# Designing a nanobody against a HigA2-like protein

The target is a HigA2-like helix-turn-helix domain-containing protein from Pseudomonas, possibly represented here by a single domain. The binder is a nanobody (VHH) of 114 residues.

Target sequence: MSLNQEFESVWDAIEPTAGAASVMKIRYMIMSAMIKKCRAFKVSRSVASKTLNIDILRYDQLLAGDIASFNIDELVELSLRIGLNVHVEVLGA

Starting nanobody: QVQLQESGGGLVQAGGSLRLSCAASGSNLSDSSMGWYRQAPGKQREFVAISYKDFTFEAGSVKGRFTISRDNAKNTVYLQMNSLEPEDTAVYYCNVQRDDRRYWGQGTQVTVSA

Folding the sequences together gives this model.
């Protein structure tokens, strides 16, 4: 099991479709890893935002967990800039 | 056990603002979801906003007007409601989800007059 059970319950409870909930779960997974990594850097907001190649306001949105403001494409790109590798497995029926 | 106390509701003119608060007691809730739902007369309860760990999400109908925030030291969640419209009139309920259990406050009435 790759997904947090509490997380699945939260997004399943608030999104109108399973597809929308699945998108939110993926955003949550990537962003959680990014936030944890950024906090471990012990560097200024200015240095961190430059590492991610985003402005300080965008960096603050990321650290504030504004999950709806980031799409999956952007999160994959940003994660690589801080040394994360996103690996995807698609399971069939 | 989680006990919830909402405050901050009331009557306000359209275009006005209110700030709702919900204080939770009983245990540390930093890893729990805390949020707001609302129910207008004759309608089903609908999601408004949620704060979960480091994450926030507001429903599309209120995004940009409502902002959820959280103070883990006080076990308190807030809903800043700006640019209120008559359609926002409802009873607002605080909600905490912990494991597979959901806890609800008694609700606070928000009434927006035209």
């Amino acid at each position: 099991m790759s997904l947090n059970q509490e997380f699945e319950s939260v997004w399943d409870a608030i999104e109108p479709t399973a597809g929308a909930a699945s998108v939110m779960k993926i955003r949550y997974m990537i962003m959680s890893a990014m936030i944890k990594k950024c906090r471990a850097f012990k560097v200024s907001r200015s240095v961190a935002s430059k590492t991610l190649n985003i402005d300080i306001l965008r960096y603050d949105q990321l650290l504030a967990g504004d999950i709806a403001s980031f799409n999956i494409d952007e999160l994959v790109e940003l994660s690589l800039r801080i040394g994360l590798n996103v690996h995807v497995e698609v399971l069939g029926a | 056990q989680v006990q919830l106390q909402e405050s901050g509701g009331g009557l306000v003119q359209a275009g006005g603002s209110l700030r709702l608060s919900c204080a939770a007691s009983g245990s540390n809730l930093s890893d729990s979801s805390m949020g707001w739902y609302r129910q207008a007369p004759g309608k089903q309860r609908e999601f408004v906003a949620i704060s979960y760990k480091d994450f926030t999400f507001e429903a599309g109908s209120v995004k940009g007007r409502f902002t959820i925030s959280r103070d883990n030291a006080k076990n308190t969640v807030y809903l800043q409601m700006n640019s209120l419209e008559p359609e926002d009139t409802a009873v607002y309920y605080c909600n905490v989800q912990r494991d597979d259990r959901r806890y609800w406050g008694q609700g606070t009435q928000v009434t927006v007059s035209a």

The site on the target combines helices, bearing Val10, Ile14, Met24, Tyr28, Met31, Ile35, Arg39 and Ile67, with loops bearing Glu6, Phe7, Gly65 and Asp66. The starting nanobody meets it mainly through CDR2. Numbering runs sequentially along each chain and follows no antibody scheme.

All structures and binding effects here are computed, not measured, and may be mistaken. Mutations are always in the binder. Each variant is built on and compared with the best design so far, called the reference.

Variant 1. Y52S and D54S change CDR2, where Tyr52 packs against target Glu6, Phe7, Val10 and Tyr28, and Asp54 forms a salt bridge with target Arg39 and a backbone hydrogen bond with Gly65. Predicted binding strength seems lower than for the reference. No reliable binding pose emerges. Serine supplies neither a ring nor a charge, and either loss could be responsible.

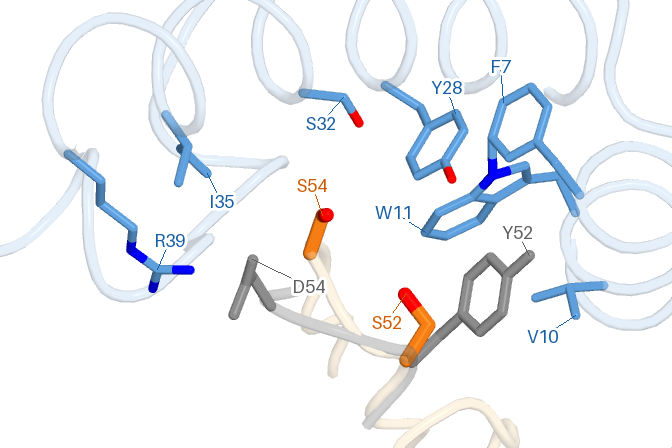
Y52S and D54S overlaid on the reference pose near target Val10, Tyr28 and Arg39, with old side chains gray, new ones orange and target residues blue. In every panel, a dashed line is a polar contact in that particular model; only those that persist from model to model count as bonds in the text.

Variant 2. F55I replaces a CDR2 ring that lies against target Tyr28, Met31, Ser32, Ile35, Gly65 and Ile67. The result is likely on par with the reference, which stays. Isoleucine loses touch with target Ser32 and Ile35 but keeps the rest, suggesting that this largely hydrophobic pocket does not require an aromatic ring.

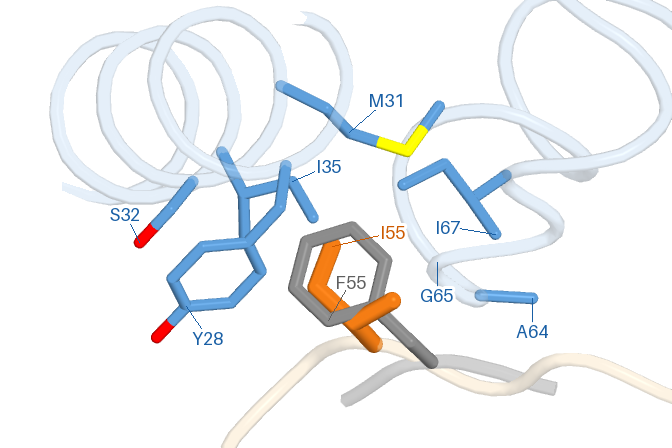
F55I among target Tyr28, Met31, Ile35 and Ile67.

Variant 3. F55W alters the same pocket-filling phenylalanine. Bearing this mutation, the binder is predicted to bind less strongly. The complex cannot be placed with confidence. Tryptophan is also hydrophobic, so its larger double ring is the probable obstacle.

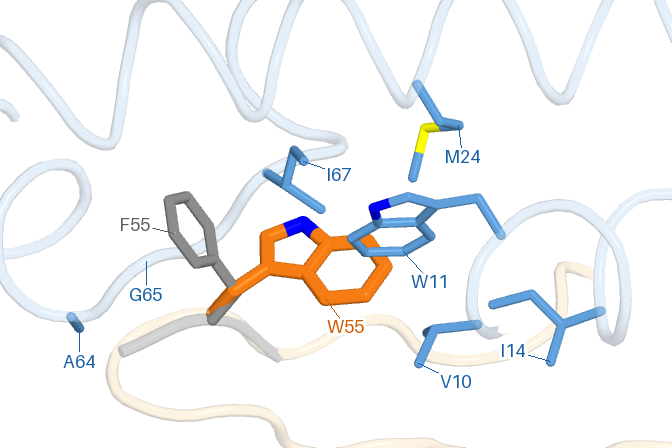
F55W overlaid on the reference pose near target Trp11, Met24 and Ile67.

Variant 4. Y52E and D54N replace the ring beside target Val10 and Tyr28 and the charged partner of target Arg39. The modelled interaction suffers, and the pose becomes uncertain. Glutamate brings charge to a mostly nonpolar patch near target Glu6, while asparagine keeps roughly the shape of aspartate but cannot form a salt bridge. Both may contribute.

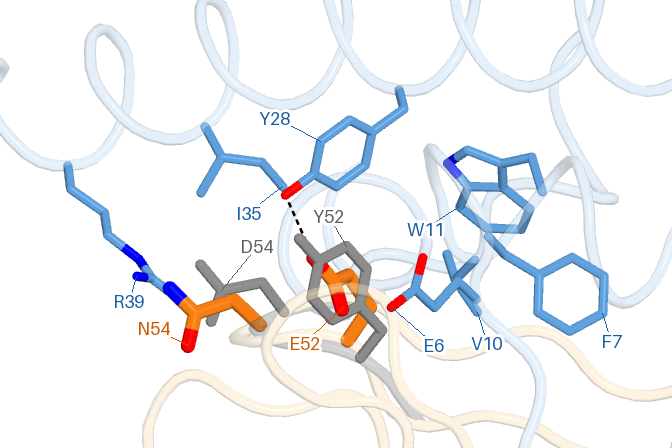
Y52E and D54N near target Glu6, Val10, Tyr28 and Arg39.

Variant 5. S32T changes a CDR1 serine that only grazes target Glu6, and F55P changes the ring against target Met31 and Ile67. Binding is expected to be weaker than for the reference. No convincing complex forms. Proline would fill less of the pocket and constrain the CDR2 backbone, although the threonine cannot be ruled out.

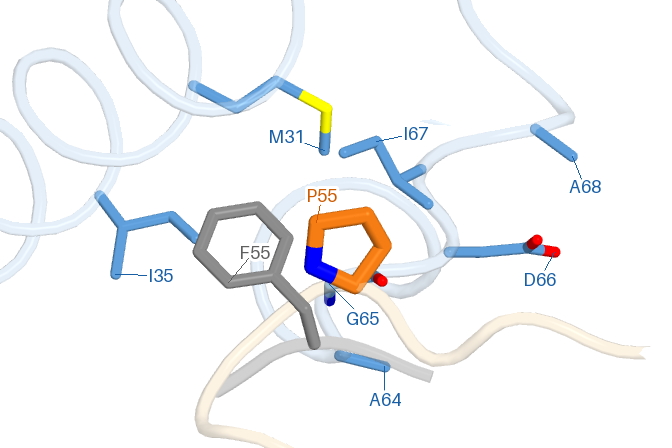
F55P overlaid on the reference pose near target Met31, Ile35 and Ile67.

Variant 6. Y52R and F55W replace both rings that contact target Tyr28. This is likely a poorer binder than the reference, and it has no dependable pose. F55W alone is already unfavorable in the predictions, so we learn only that arginine at 52 does not rescue it.

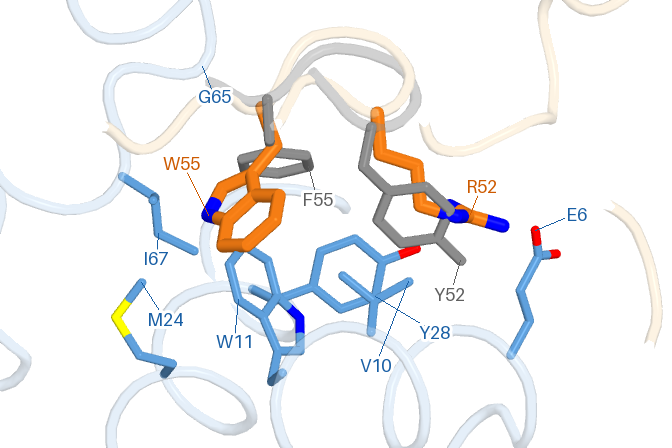
F55W and Y52R overlaid on the reference pose near target Glu6, Trp11 and Tyr28.

Variant 7. F57R replaces a CDR2 ring resting on target Ile14, Glu15, Met24, Ile67 and Ala68, while Q97N shortens a CDR3 residue that hydrogen-bonds to target Ser9. With these mutations, the binder is predicted to hold the target less strongly. Its placement is unresolved. A long, charged arginine may fit the ring's seat poorly, and asparagine may fall short of target Ser9.

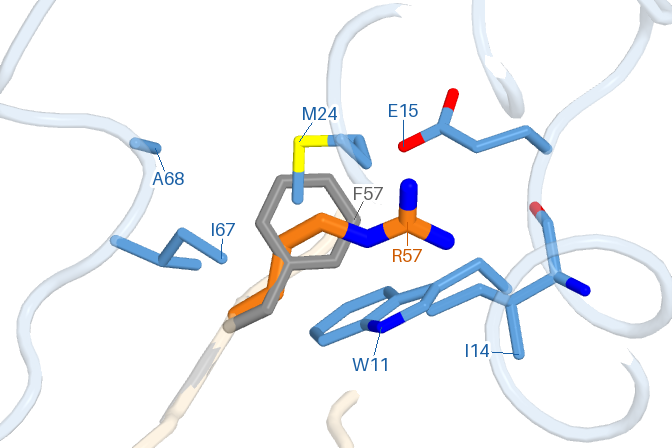
F57R overlaid on the reference pose near target Ile14, Glu15, Met24 and Ile67.

Variant 8. S32I alters the serine at the edge of target Glu6, and Y52K removes the ring against target Phe7, Val10 and Tyr28. The computed interaction suffers, with no trustworthy pose. Lost ring packing is a plausible cause, though the two mutations are not separated.

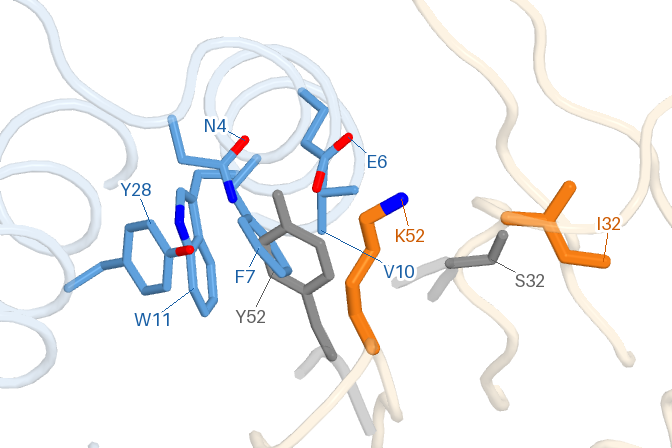
Y52K and S32I near target Glu6, Phe7, Val10 and Tyr28.

Variant 9. Y52K now accompanies F55Y, changing the residues against target Val10 and Met31, respectively. Predicted binding strength seems lower than for the reference. Again the binder finds no settled position. Besides the loss of the ring at 52, the added hydroxyl at 55 may be hard to accommodate in a nonpolar pocket.

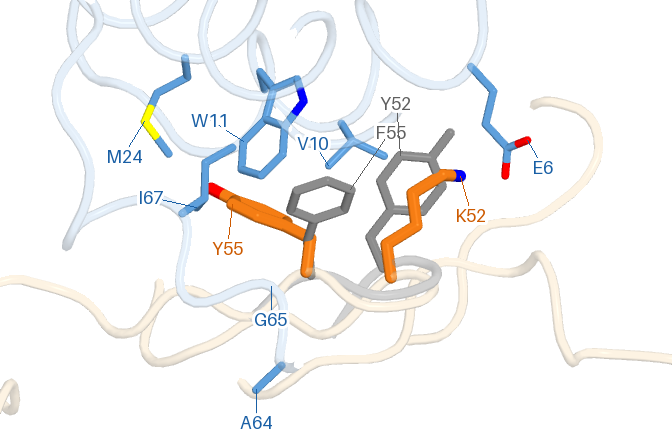
F55Y and Y52K overlaid on the reference pose near target Val10, Met24 and Ile67.

Variant 10. S32Q lengthens the CDR1 residue that brushes target Glu6. The variant is likely on par with the reference, which is retained. Glutamine makes no lasting contact with the target, so this position appears peripheral.

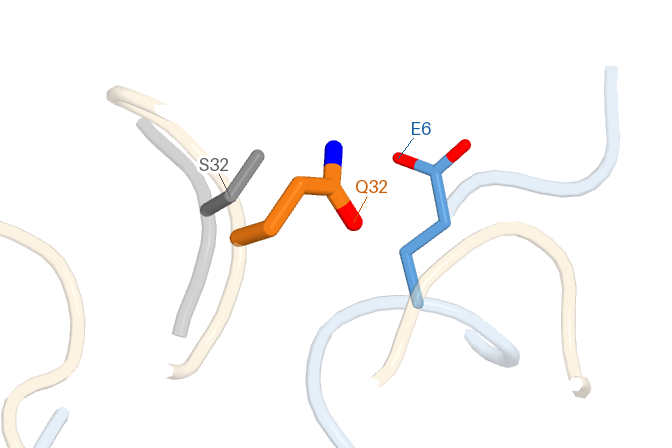
S32Q beside target Glu6.

Variant 11. D54T replaces the partner of target Arg39, and F57A the ring on target Ile14, Met24 and Ile67. So mutated, the binder is expected to bind less strongly. No clear pose is found. Threonine lacks the charge and alanine leaves the ring's space largely empty, and either could explain the decline.

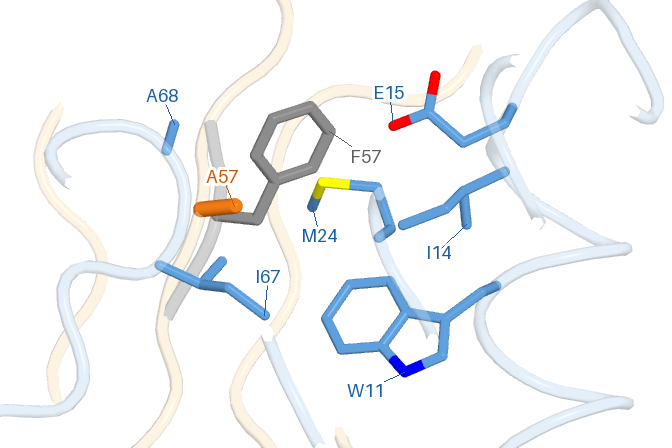
F57A overlaid on the reference pose near target Ile14, Met24 and Ile67.

Variant 12. Q97I and D100G change CDR3, where Gln97 hydrogen-bonds to target Ser9 and Asp100 has no stable contact. The predicted interaction benefits greatly, and this variant becomes the reference. Ile97 packs on target Ala13, and Gly100 makes a backbone hydrogen bond with target Phe7. Elsewhere, binder Ser33 gains contact with target Val10, binder Arg102 with target Phe7, and binder Lys53 hydrogen-bonds to target Tyr28. Isoleucine suits the nonpolar helix face, while glycine may let the loop approach by adding flexibility and removing a negative charge near an acidic stretch of the target. The credit cannot be divided between them.

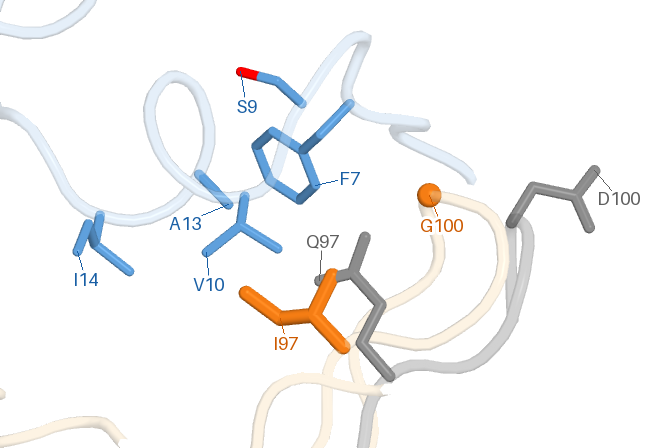
Q97I and D100G near target Phe7, Ser9, Val10 and Ala13.

Variant 13. T56G changes a CDR2 residue whose backbone now hydrogen-bonds to target Gly65 and Ile67, and I97L changes the residue on target Ala13. Predicted binding strength seems far lower than for the reference. Gly56 keeps only the bond to target Gly65, while Leu97 still touches target Ala13. Binder Glu58 no longer sits near the like-charged target Asp66, which by itself should help. Glycine may loosen the backbone pairing, but leucine's different shape could also matter.

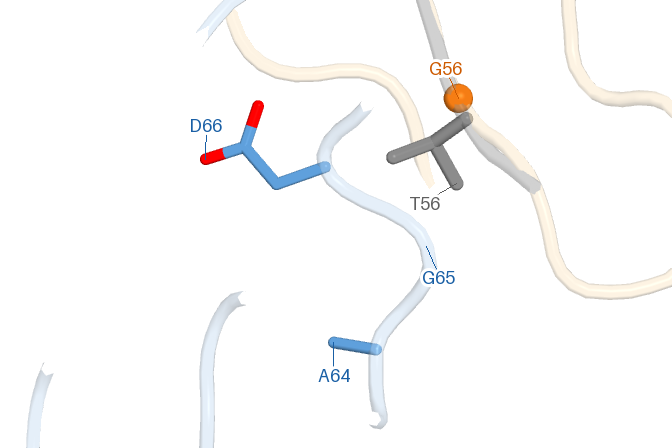
T56G beside target Ala64, Gly65 and Asp66.

Variant 14. F55I is made on the current reference, where Phe55 fills the same pocket as before. It is likely on par with the reference and is not carried forward. Contacts with target Ser32 and Ile35 again disappear, as does the bond from binder Lys53 to target Tyr28. The remaining hydrophobic packing apparently suffices.

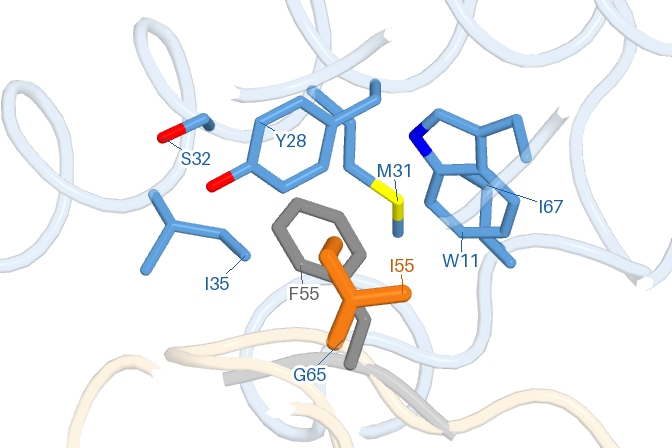
F55I among target Tyr28, Met31, Ser32, Ile35 and Ile67.

Variant 15. Y52L replaces the ring now on target Val10 and Tyr28, and G100W replaces the glycine bonded to the backbone of target Phe7. Bearing both, the binder is predicted to bind far less strongly. No credible pose remains. Tryptophan may crowd the close approach of CDR3, and leucine may be a poor substitute for a flat ring.

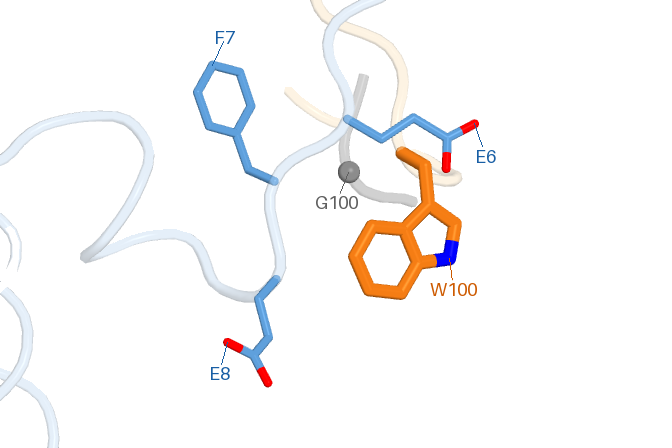
G100W overlaid on the reference pose near target Glu6, Phe7 and Glu8.

Variant 16. S33T changes a CDR1 serine against target Val10, and F55Y changes the ring against target Met31 and Ile35. The modelled interaction suffers badly, leaving the pose undetermined. Each mutation adds only a methyl or a hydroxyl, which suggests that at least one of these sites has little tolerance for the extra group.

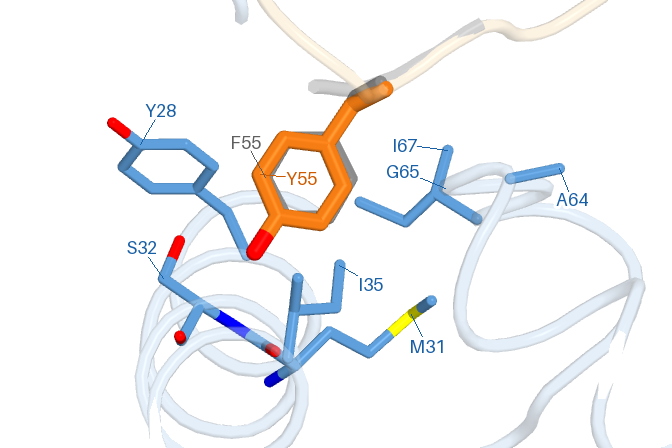
F55Y overlaid on the reference pose near target Tyr28, Met31, Ile35 and Ile67.

Variant 17. T56I alters the threonine whose backbone pairs with target Gly65 and Ile67. Predicted binding strength seems higher than for the reference, and the mutation is kept. Ile56 preserves both hydrogen bonds and adds packing against target Asp66. Like threonine, and unlike glycine, it branches at the beta carbon and favors an extended backbone, so it probably supports the pairing while offering more surface.

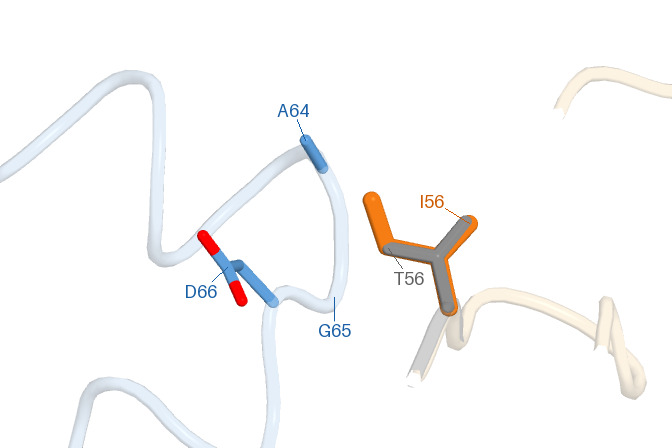
T56I beside target Ala64, Gly65 and Asp66.

Variant 18. K53R changes the CDR2 lysine that hydrogen-bonds to target Tyr28, and F57H the ring on target Ile14, Glu15, Met24, Ile67 and Ala68. This is likely a better binder than the reference, and both mutations are carried forward. Arg53 keeps the hydrogen bond, while His57 retains only target Met24, Ile67 and Ala68. Histidine preserves a flat ring, as arginine and alanine at 57 do not, but the contacts do not explain the gain, and neither mutation is tested alone.

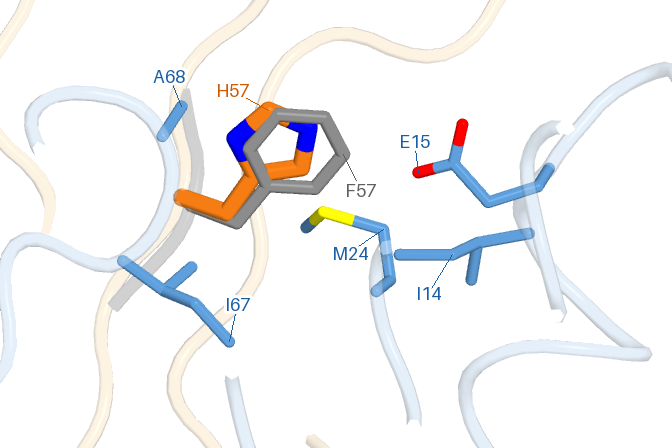
F57H near target Ile14, Glu15, Met24, Ile67 and Ala68.

Variant 19. I50T and Y52A shrink two CDR2 residues: Ile50 packs on target Trp11 and Ile14, and Tyr52 on target Val10, Trp11 and Tyr28. With this pair, the binder is expected to bind far less strongly, and the reference stands. Thr50 keeps only target Ile14, and Ala52 has no steady contact. Binder Phe55 and His57 now touch target Trp11, and His57 hydrogen-bonds to target Glu15. However, binder Arg53, Asp54 and Phe55 lose their links to target Tyr28, Arg39 and Met31, respectively. Removing this much bulk probably lets CDR2 shift out of place.

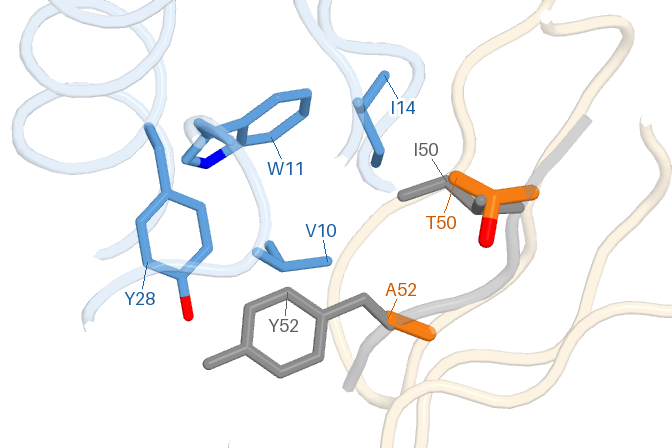
I50T and Y52A near target Val10, Trp11, Ile14 and Tyr28.

The best design overall is variant 18, carrying K53R, T56I, F57H, Q97I and D100G. It is predicted to bind far better than the starting nanobody, with moderate confidence in the modelled interface.

Final nanobody: QVQLQESGGGLVQAGGSLRLSCAASGSNLSDSSMGWYRQAPGKQREFVAISYRDFIHEAGSVKGRFTISRDNAKNTVYLQMNSLEPEDTAVYYCNVIRDGRRYWGQGTQVTVSA

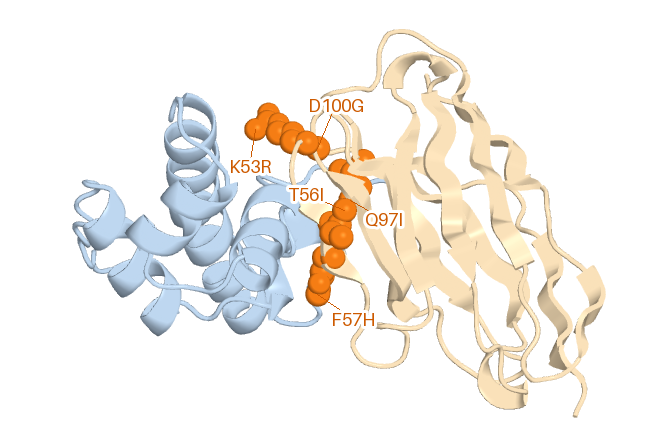
The whole final complex, with the target pale blue, the binder pale orange and side chains that differ from the start as orange spheres.

What does this target want from a binder? The predictions favor a CDR2 with a well-packed nonpolar core: Ile50 and Tyr52 against target Val10, Trp11, Ile14 and Tyr28, and phenylalanine or isoleucine at 55 against target Met31 and Ile67. They favor a beta-branched residue at 56, best of those tried isoleucine, pairing with the backbone of target Gly65 and Ile67, and a modest ring at 57. Around this core, binder Arg53 hydrogen-bonds to target Tyr28, while binder Asp54, Lys63 and Arg101 form salt bridges with target Arg39, Asp66 and Glu6, respectively. In CDR3, the favored combination is isoleucine at 97 against target Ala13 with glycine at 100 beside target Phe7.

The predictions argue most directly against tryptophan at 55. They also disfavor every variant that replaces Tyr52 or Asp54, or that puts proline or tyrosine at 55, glycine at 56, arginine or alanine at 57, or tryptophan at 100. Those changes all come paired with another mutation, so the blame on each is provisional.